Q: Which surface of this CheW-like domain-containing protein, from a Pseudomonadota bacterium, does the 71-residue minibinder cover?

Target: MSGNLGHMLPSLSSTTLEVVIFFAGGQRCAMEARQVRALRPLFQEDNENYPAIDPLLGLPEQNKASSHRQILTIRLPESDVELSVAAPVELRELACDLIHPLPDLVAARTQLRGLCALVMETDGLTLIFDLRNLFTDF

Starting binder: RRRLRLLRLSRRQRRQIRRAYRVLFGGDPDDSEEYQEFMEIMVDFREEDEGLSPADARRRERFLRRRRRRR

Here is the predicted structure of the unmutated complex.
């Protein structure tokens, strides 16, 4: 997306980007692994204590009864945020050459929050998010 | 028509792109001009990426020439 991508991806001194892959709204999504502090199990009695990542990103919330959930801890400048996320959550490396900034069509139309790039792989499209701007004060 | 370029995408890729379109645009992907433009962009991604990939490359010579892939 215009101007934001240069600060959210590593410098071109690196050929890969380490990301956390997760599913939200039925979509394969990713964020830079350095934004993630921790991943831990979510027990059913605590299910209501953690907001789901899906609506935060502007994605439809999935039926929680149909999936196992985990708690993803996101690093932010002021304090961490803990979000529930559908399992499984995977660590992967993406080739920087395969990461495409948002096409103008997508950037102009999309309602998703934090979306900054797309990757097309053999198994489909991955949506790349940067969460740092979602928790701005003003 | 641009349908022949869409065959560069696998059936699985097309299904996943269709799903992504719904969440990205909030609309029905049925044959709209906007959906066709989105699909063409996805094919462009594949063609650019294939210039780097040995899988469909004949591929090495195109990969070695990729310094011009944005032309």
């Amino acid at each position: 997306m215009s101007g934001n991508l240069g600060h959210m991806l590593p410098s071109l001194s690196s050929t890969t980007l380490e990301v956390v892959i997760f599913f939200a709204g039925g979509q394969r999504c990713a964020m830079e692994a350095r934004q993630v502090r921790a991943l831990r199990p979510l027990f059913q009695e605590d299910n209501e204590n953690y907001p789901a990542i899906d609506p935060l990103l502007g994605l439809p919330e999935q039926n929680k009864a149909s999936s196992h959930r985990q708690i993803l801890t996101i690093r932010l400048p002021e304090s961490d945020v803990e979000l529930s996320v559908a399992a499984p959550v995977e660590l992967r490396e993406l080739a920087c050459d395969l990461i495409h900034p948002l096409p103008d069509l997508v950037a102009a139309r999309t309602q998703l929050r934090g979306l900054c790039a797309l990757v097309m792989e053999t198994d489909g499209l991955t949506l790349i998010f940067d969460l740092r701007n979602l928790f701005t004060d003003f | 028509r641009r349908r022949l370029r869409l065959l560069r995408l696998s059936r699985r890729q097309r299904r996943q792109i269709r799903r992504a379109y719904r969440v990205l645009f909030g609309g029905d992907p049925d044959d709209s001009e906007e959906y066709q433009e989105f699909m063409e962009i996805m094919v462009d991604f594949r063609e650019e990426d294939e210039g780097l990939s040995p899988a469909d490359a004949r591929r090495r010579e195109r990969f070695l020439r990729r310094r011009r892939r944005r032309r």

A: A largely hydrophobic patch formed by the target's P103, L105, V106, L118, M120 and L125, bordered by H100 and R109. The binder rests its second and third helices there. All structures and outcomes here come from prediction, and real binding may differ.

Q: Which way does binding move with the binder substitutions Q16N, M42F and R46Y?

A: Upward, by prediction, making this the best design so far. The binder shifts, and the shorter N16 keeps the target's G124, adds M120 and hydrogen-bonds to the T122 backbone. Both new aromatic rings lie against M120. No substitution earns the credit alone, and all three carry forward.

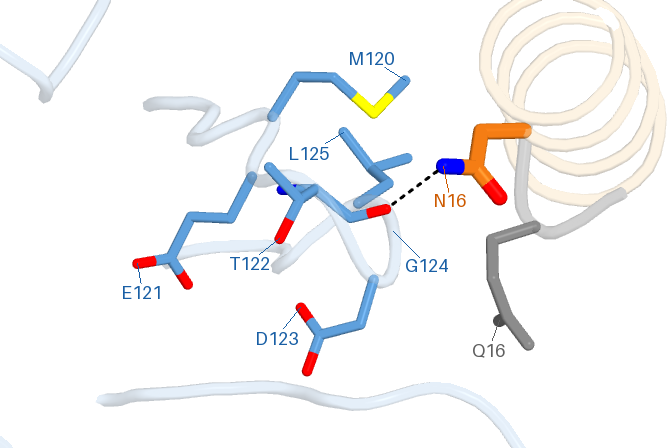
Q16N near the target's M120, T122 and G124, with the old side chain gray, the new orange and target residues blue. The close-ups each come from a single predicted structure, whose polar contacts are dashed; some don't hold up in repeat predictions, and the text doesn't count them.

Q: Are F25I and D49N deleterious?

A: Yes, they are predicted to be. Isoleucine keeps the target's V106 and R109 but loses L105 and T110, which the larger ring reaches. N49 gives up the target's L98 and a hydrogen bond to H100, bonding to the M120 backbone instead. Either change could be responsible.

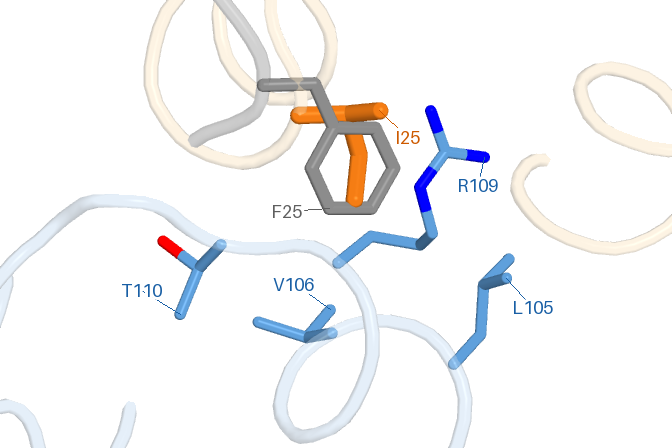
F25I near the target's L105, V106, R109 and T110.

Q: Does a design with F45M and L64F bind more or less avidly than the best so far?

A: About equally, in the model, so neither is kept. Methionine holds the target's H100 and P103 and trades L118 for M120, suggesting that a flexible hydrophobic chain can replace the ring. Position 64 makes no lasting contact either way.

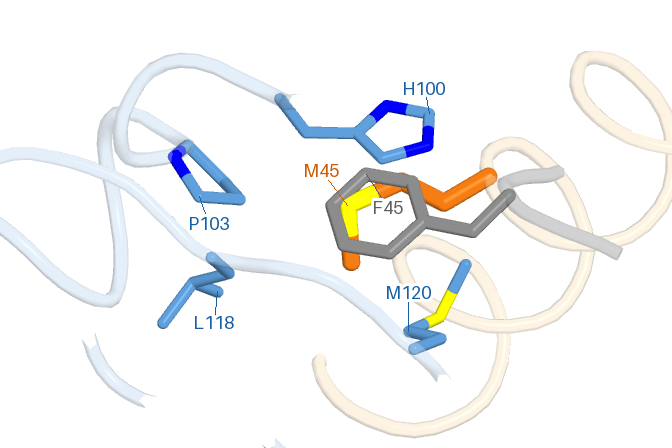
F45M near the target's H100, P103, L118 and M120.

Q: In which direction do D49F and R67L take binding?

A: Predicted binding deteriorates. F49 still meets the target's L98 but cannot hydrogen-bond to H100, a plausible cost. The binder also shifts, bringing its fourth helix against the target, though L67 only grazes the surface.

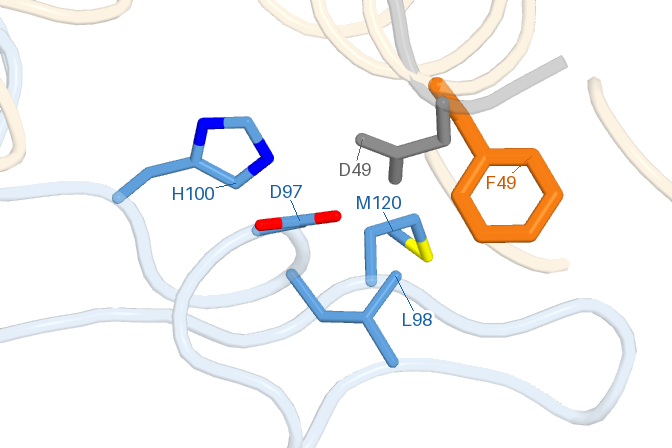
D49F near the target's L98 and H100.

Q: Do R12I and E37D harm binding?

A: No, they are predicted to be neutral and are set aside. I12 only brushes the target's T122, and the shorter D37 nearly loses L105. Both original contacts therefore seem dispensable.

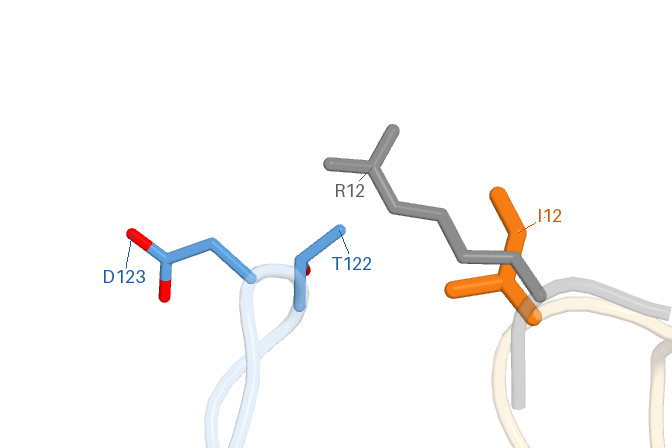
R12I near the target's T122 and D123.

Q: Is binding more or less avid with E37L, Y46A and R71T?

A: It is expected to be about equal, and the best design so far stands. L37 leaves the target's L105, A46 leaves M120, and position 71 stays out of contact. The tyrosine gained earlier apparently contributes little.

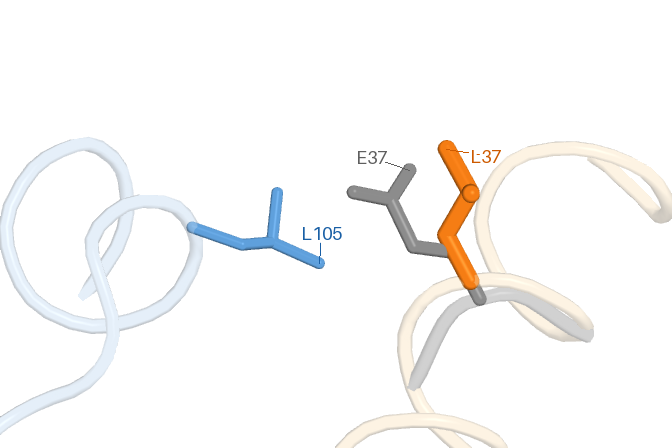
E37L near the target's L105.

Q: What is the direction of change for F25I with E34D?

A: Downward, by prediction. I25 again loses the target's L105 and T110. D34 preserves the salt bridge to R109 but also loses L105. Since both designs containing F25I fare worse, the missing ring is a reasonable suspect.

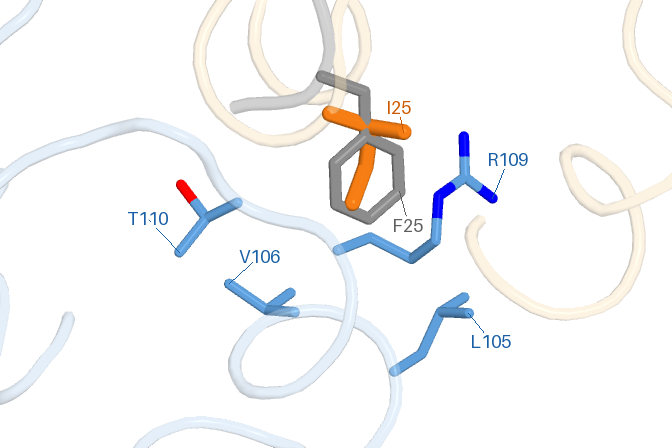
F25I near the target's L105, V106, R109 and T110.

Q: Are R12M, N16D and R67I detrimental?

A: Yes, in the model. The binder moves, M12 leaves the target's T122, and I67 makes no contact. D16 loses M120 and the hydrogen bond to the T122 backbone. Aspartate lacks asparagine's donor group and may be repelled by the target's nearby E121 and D123.

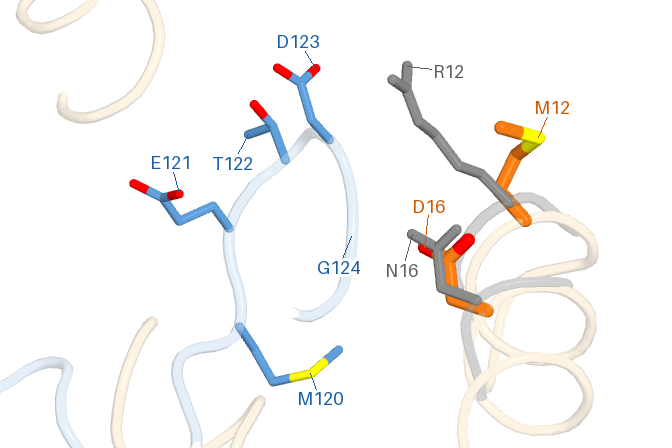
N16D and R12M near the target's loop from M120 to G124.

Q: Would F25T with R71Q bind more or less avidly?

A: Less avidly, the prediction says. T25 touches the target's R109 and hydrogen-bonds to it through its backbone, but abandons L105, V106 and T110. Position 71 remains detached, so the likely cause is a small polar residue leaving hydrophobic surface uncovered.

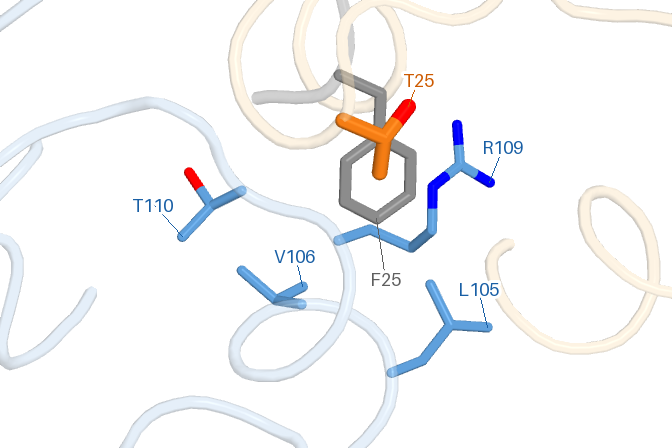
F25T near the target's L105, V106, R109 and T110.

Q: Which way does binding go with D49H and R68L?

A: Modelled binding deteriorates. H49 stays against the target's L98 but switches its hydrogen bond from H100 to the M120 backbone, while L68 touches nothing. Asparagine, phenylalanine and histidine all lose the H100 bond in poorer designs, which suggests aspartate suits this spot.

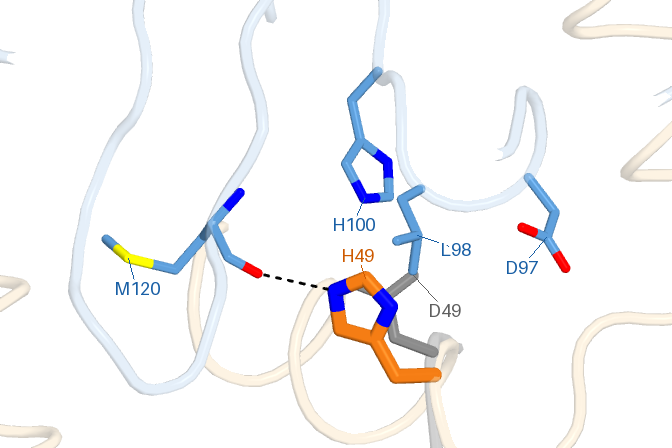
D49H near the target's L98, H100 and M120.

Q: Are E34L and R68F deleterious?

A: No, they are predicted to be advantageous, and both join the best design so far. L34 gives up the salt bridge but lies against the target's L105 and R109. F68 settles among the target's L17, E32, C116 and I128, where arginine made no contact, and the binder's R60 gains hydrogen bonds to H100 and the I99 backbone. The ring may anchor the fourth helix, though its effect is not isolated.

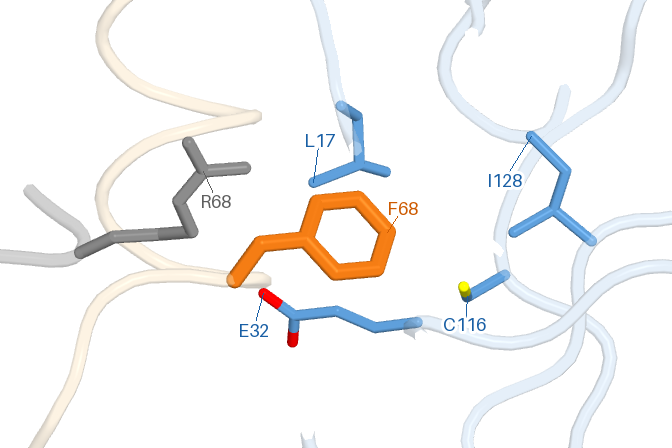
R68F near the target's L17, E32, C116 and I128, with the old binder overlaid on the new pose.

Q: Does adding L24N and F42Y make binding more or less avid?

A: Far less avid, by prediction, with no reliable placement of the binder. L24 ordinarily nestles among the target's V106, L118 and L125, and F42 against M120. Burying a polar amide or hydroxyl there is probably costly, but no new contacts can be trusted to confirm that.

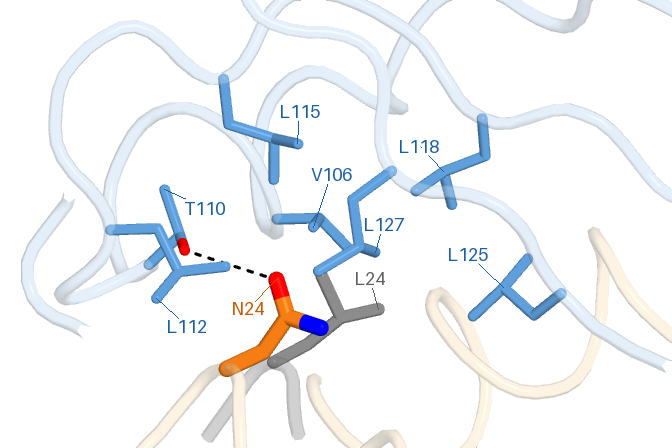
L24N near the target's V106, L118 and L125.

Q: In which direction do R70E and R71I move binding?

A: Sharply downward, in the model. Both remove like-charge pairings, with the target's R34 and R132, which ought to help. However, position 71 stops resting against R132, and the binder's N16 loses its T122 hydrogen bond. The contacts do not fully explain the drop.

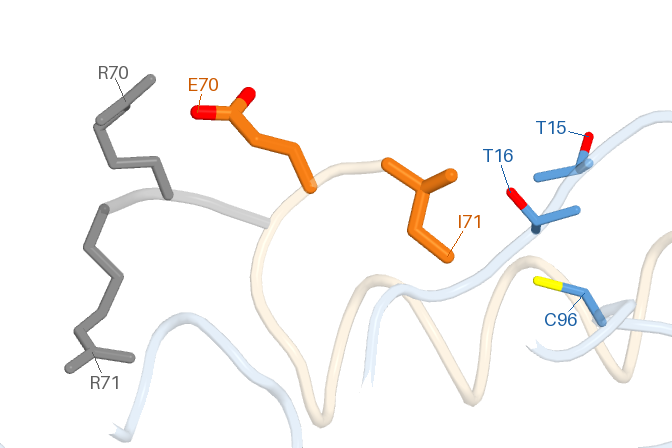
R70E and R71I, with the target's T15, T16 and C96 drawn and the old binder overlaid.

Q: Do A20V, F63Y and R67K harm binding?

A: Yes, severely, by prediction. V20 still meets the target's L125. Y63 trades A117 for a hydrogen bond to the C116 backbone, and K67 loses arginine's salt bridge to D130. That bridge may matter, but the bulkier valine could also disturb the second helix, where N16 and L24 lose contacts.

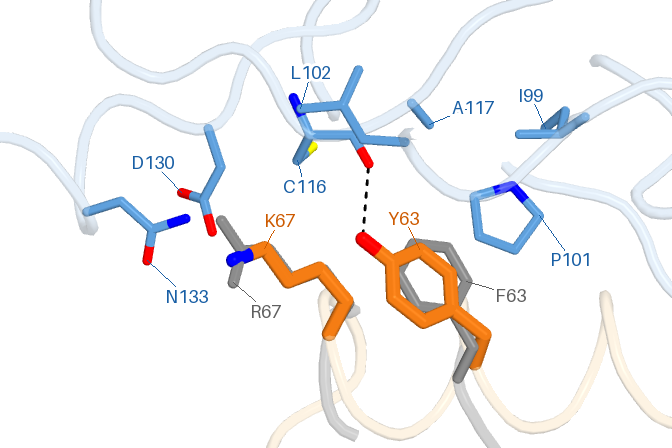
R67K and F63Y near the target's P101, C116, A117 and D130.

Q: Is a design with R60H and F68R more or less avid?

A: It is expected to be far less avid. H60 loses arginine's hydrogen bonds to the target's H100 and the D97 and I99 backbone, and R68 vacates the site by L17 and I128. The binder's F63 and L64 lose contacts too, suggesting the fourth helix lets go.

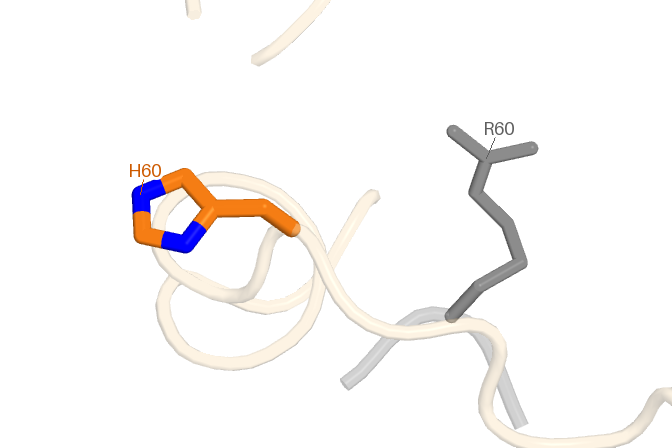
R60H, with the old binder overlaid and no target residue near enough to draw.

Q: Which way do R19L, E61Q and R71Q send binding?

A: There is no clear predicted change, so none is kept. L19 is out of contact, Q61 skims the target's C96, and Q71 leaves R132 to brush R34. The terminal arginine thus appears replaceable.

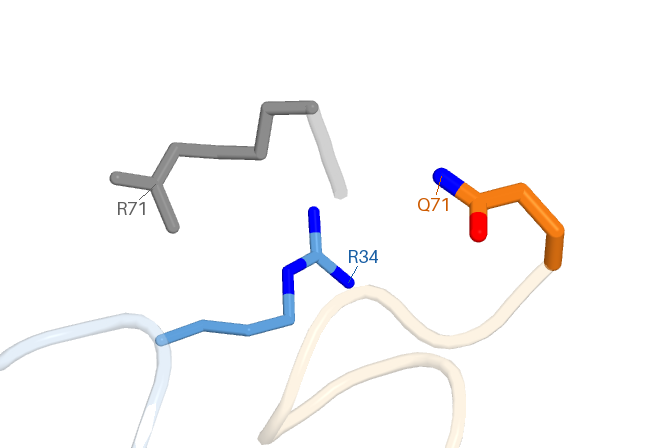
R71Q near the target's R34, with the old binder overlaid.

Q: Are F45S and E48Q deleterious?

A: Yes, strongly so in the model. S45 hydrogen-bonds to the target's H100 but loses P103 and L118, while Q48 loses H100 altogether. Given that methionine is tolerated at 45, hydrophobic bulk probably counts there, although the lost glutamate may share the blame.

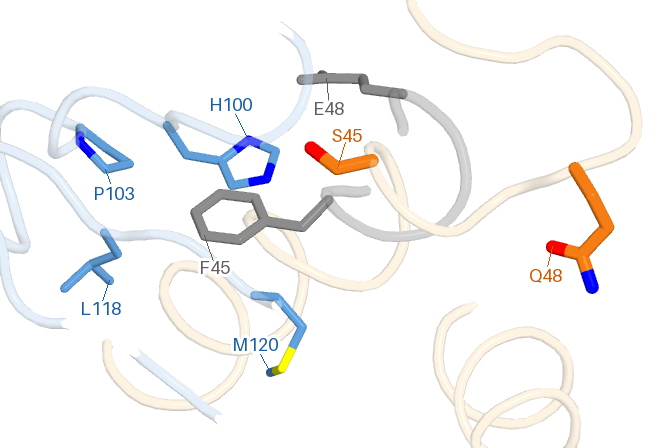
F45S and E48Q near the target's H100, P103 and L118.

Q: Do E61S and R71H give more or less avid binding?

A: Much less avid, by prediction. Neither new residue touches the target, the binder shifts, and its N16 loses the target's M120, T122 and G124. Glutamines are tolerated at both positions, so local contacts leave this unexplained.

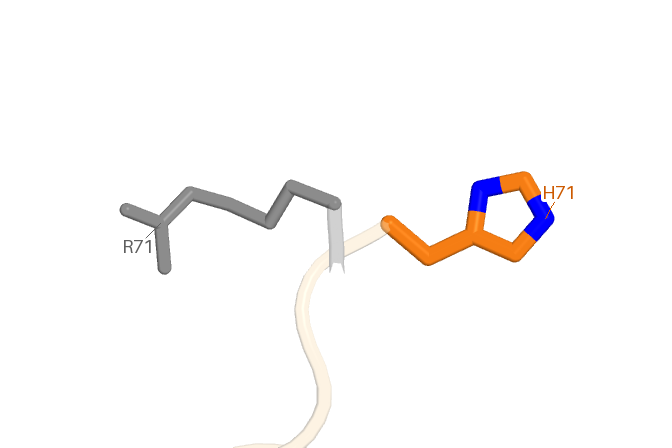
R71H, with the old binder overlaid and no target residue near enough to draw.

Q: What direction does binding take with R60L, L64A and F68L?

A: Predicted binding falls steeply. The binder moves and all three positions detach. Leucine cannot form R60's hydrogen bonds, A64 loses the target's C96 and I99, and L68 leaves the ring's site empty. Hydrophobicity alone seems insufficient without the right reach and shape.

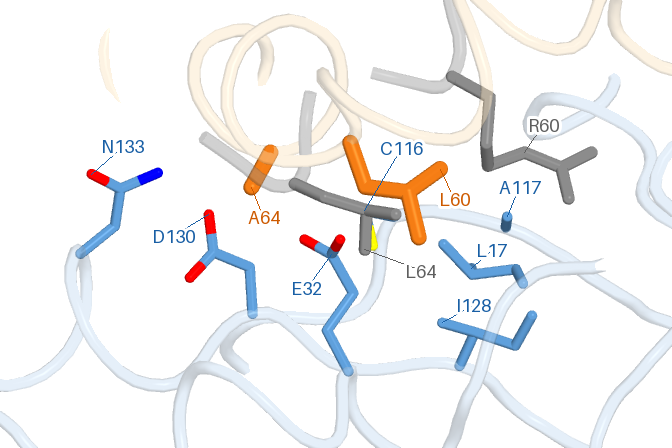
R60L and L64A, with target residues including L17, C116 and I128 drawn and the old binder overlaid.

Q: Which design is best overall?

A: The one carrying Q16N, E34L, M42F, R46Y and R68F. It is predicted to bind far better than the start, with a confidently modelled interface.

Final binder: RRRLRLLRLSRRQRRNIRRAYRVLFGGDPDDSELYQEFMEIFVDFYEEDEGLSPADARRRERFLRRRFRRR

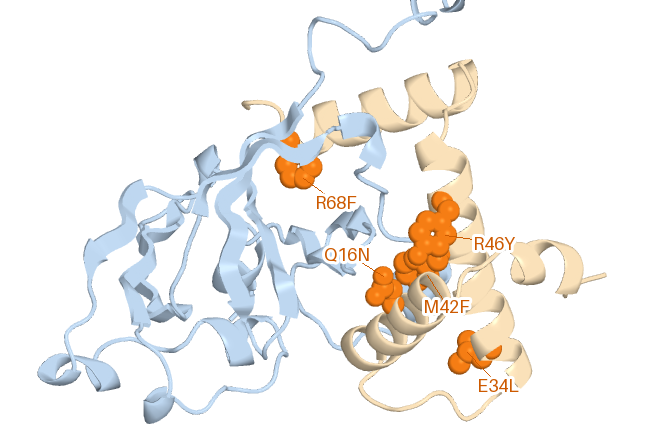
The final complex, with the target pale blue, the binder pale orange and side chains that differ from the start as orange spheres.

Q: What does this target want from a binder?

A: The predictions favor hydrophobic cover for its central patch: leucine at binder position 24, phenylalanine at 25, and a large nonpolar residue at 45. At the edges, they favor N16 bonding to the target's T122 backbone, and E48 and D49 bonding to H100. On the fourth helix, they favor R60 for hydrogen bonds, L64 and F68 for nonpolar contact, and R67 opposite the target's D130. Binder positions 12, 19, 37 and 46 look tolerant.

Because the substitutions come in groups, individual roles remain inferences. Even so, the predictions argue against small or polar residues in the hydrophobic patch, replacing D49, stripping the fourth helix of its contacts, and assuming that changes near the binder's tail are harmless.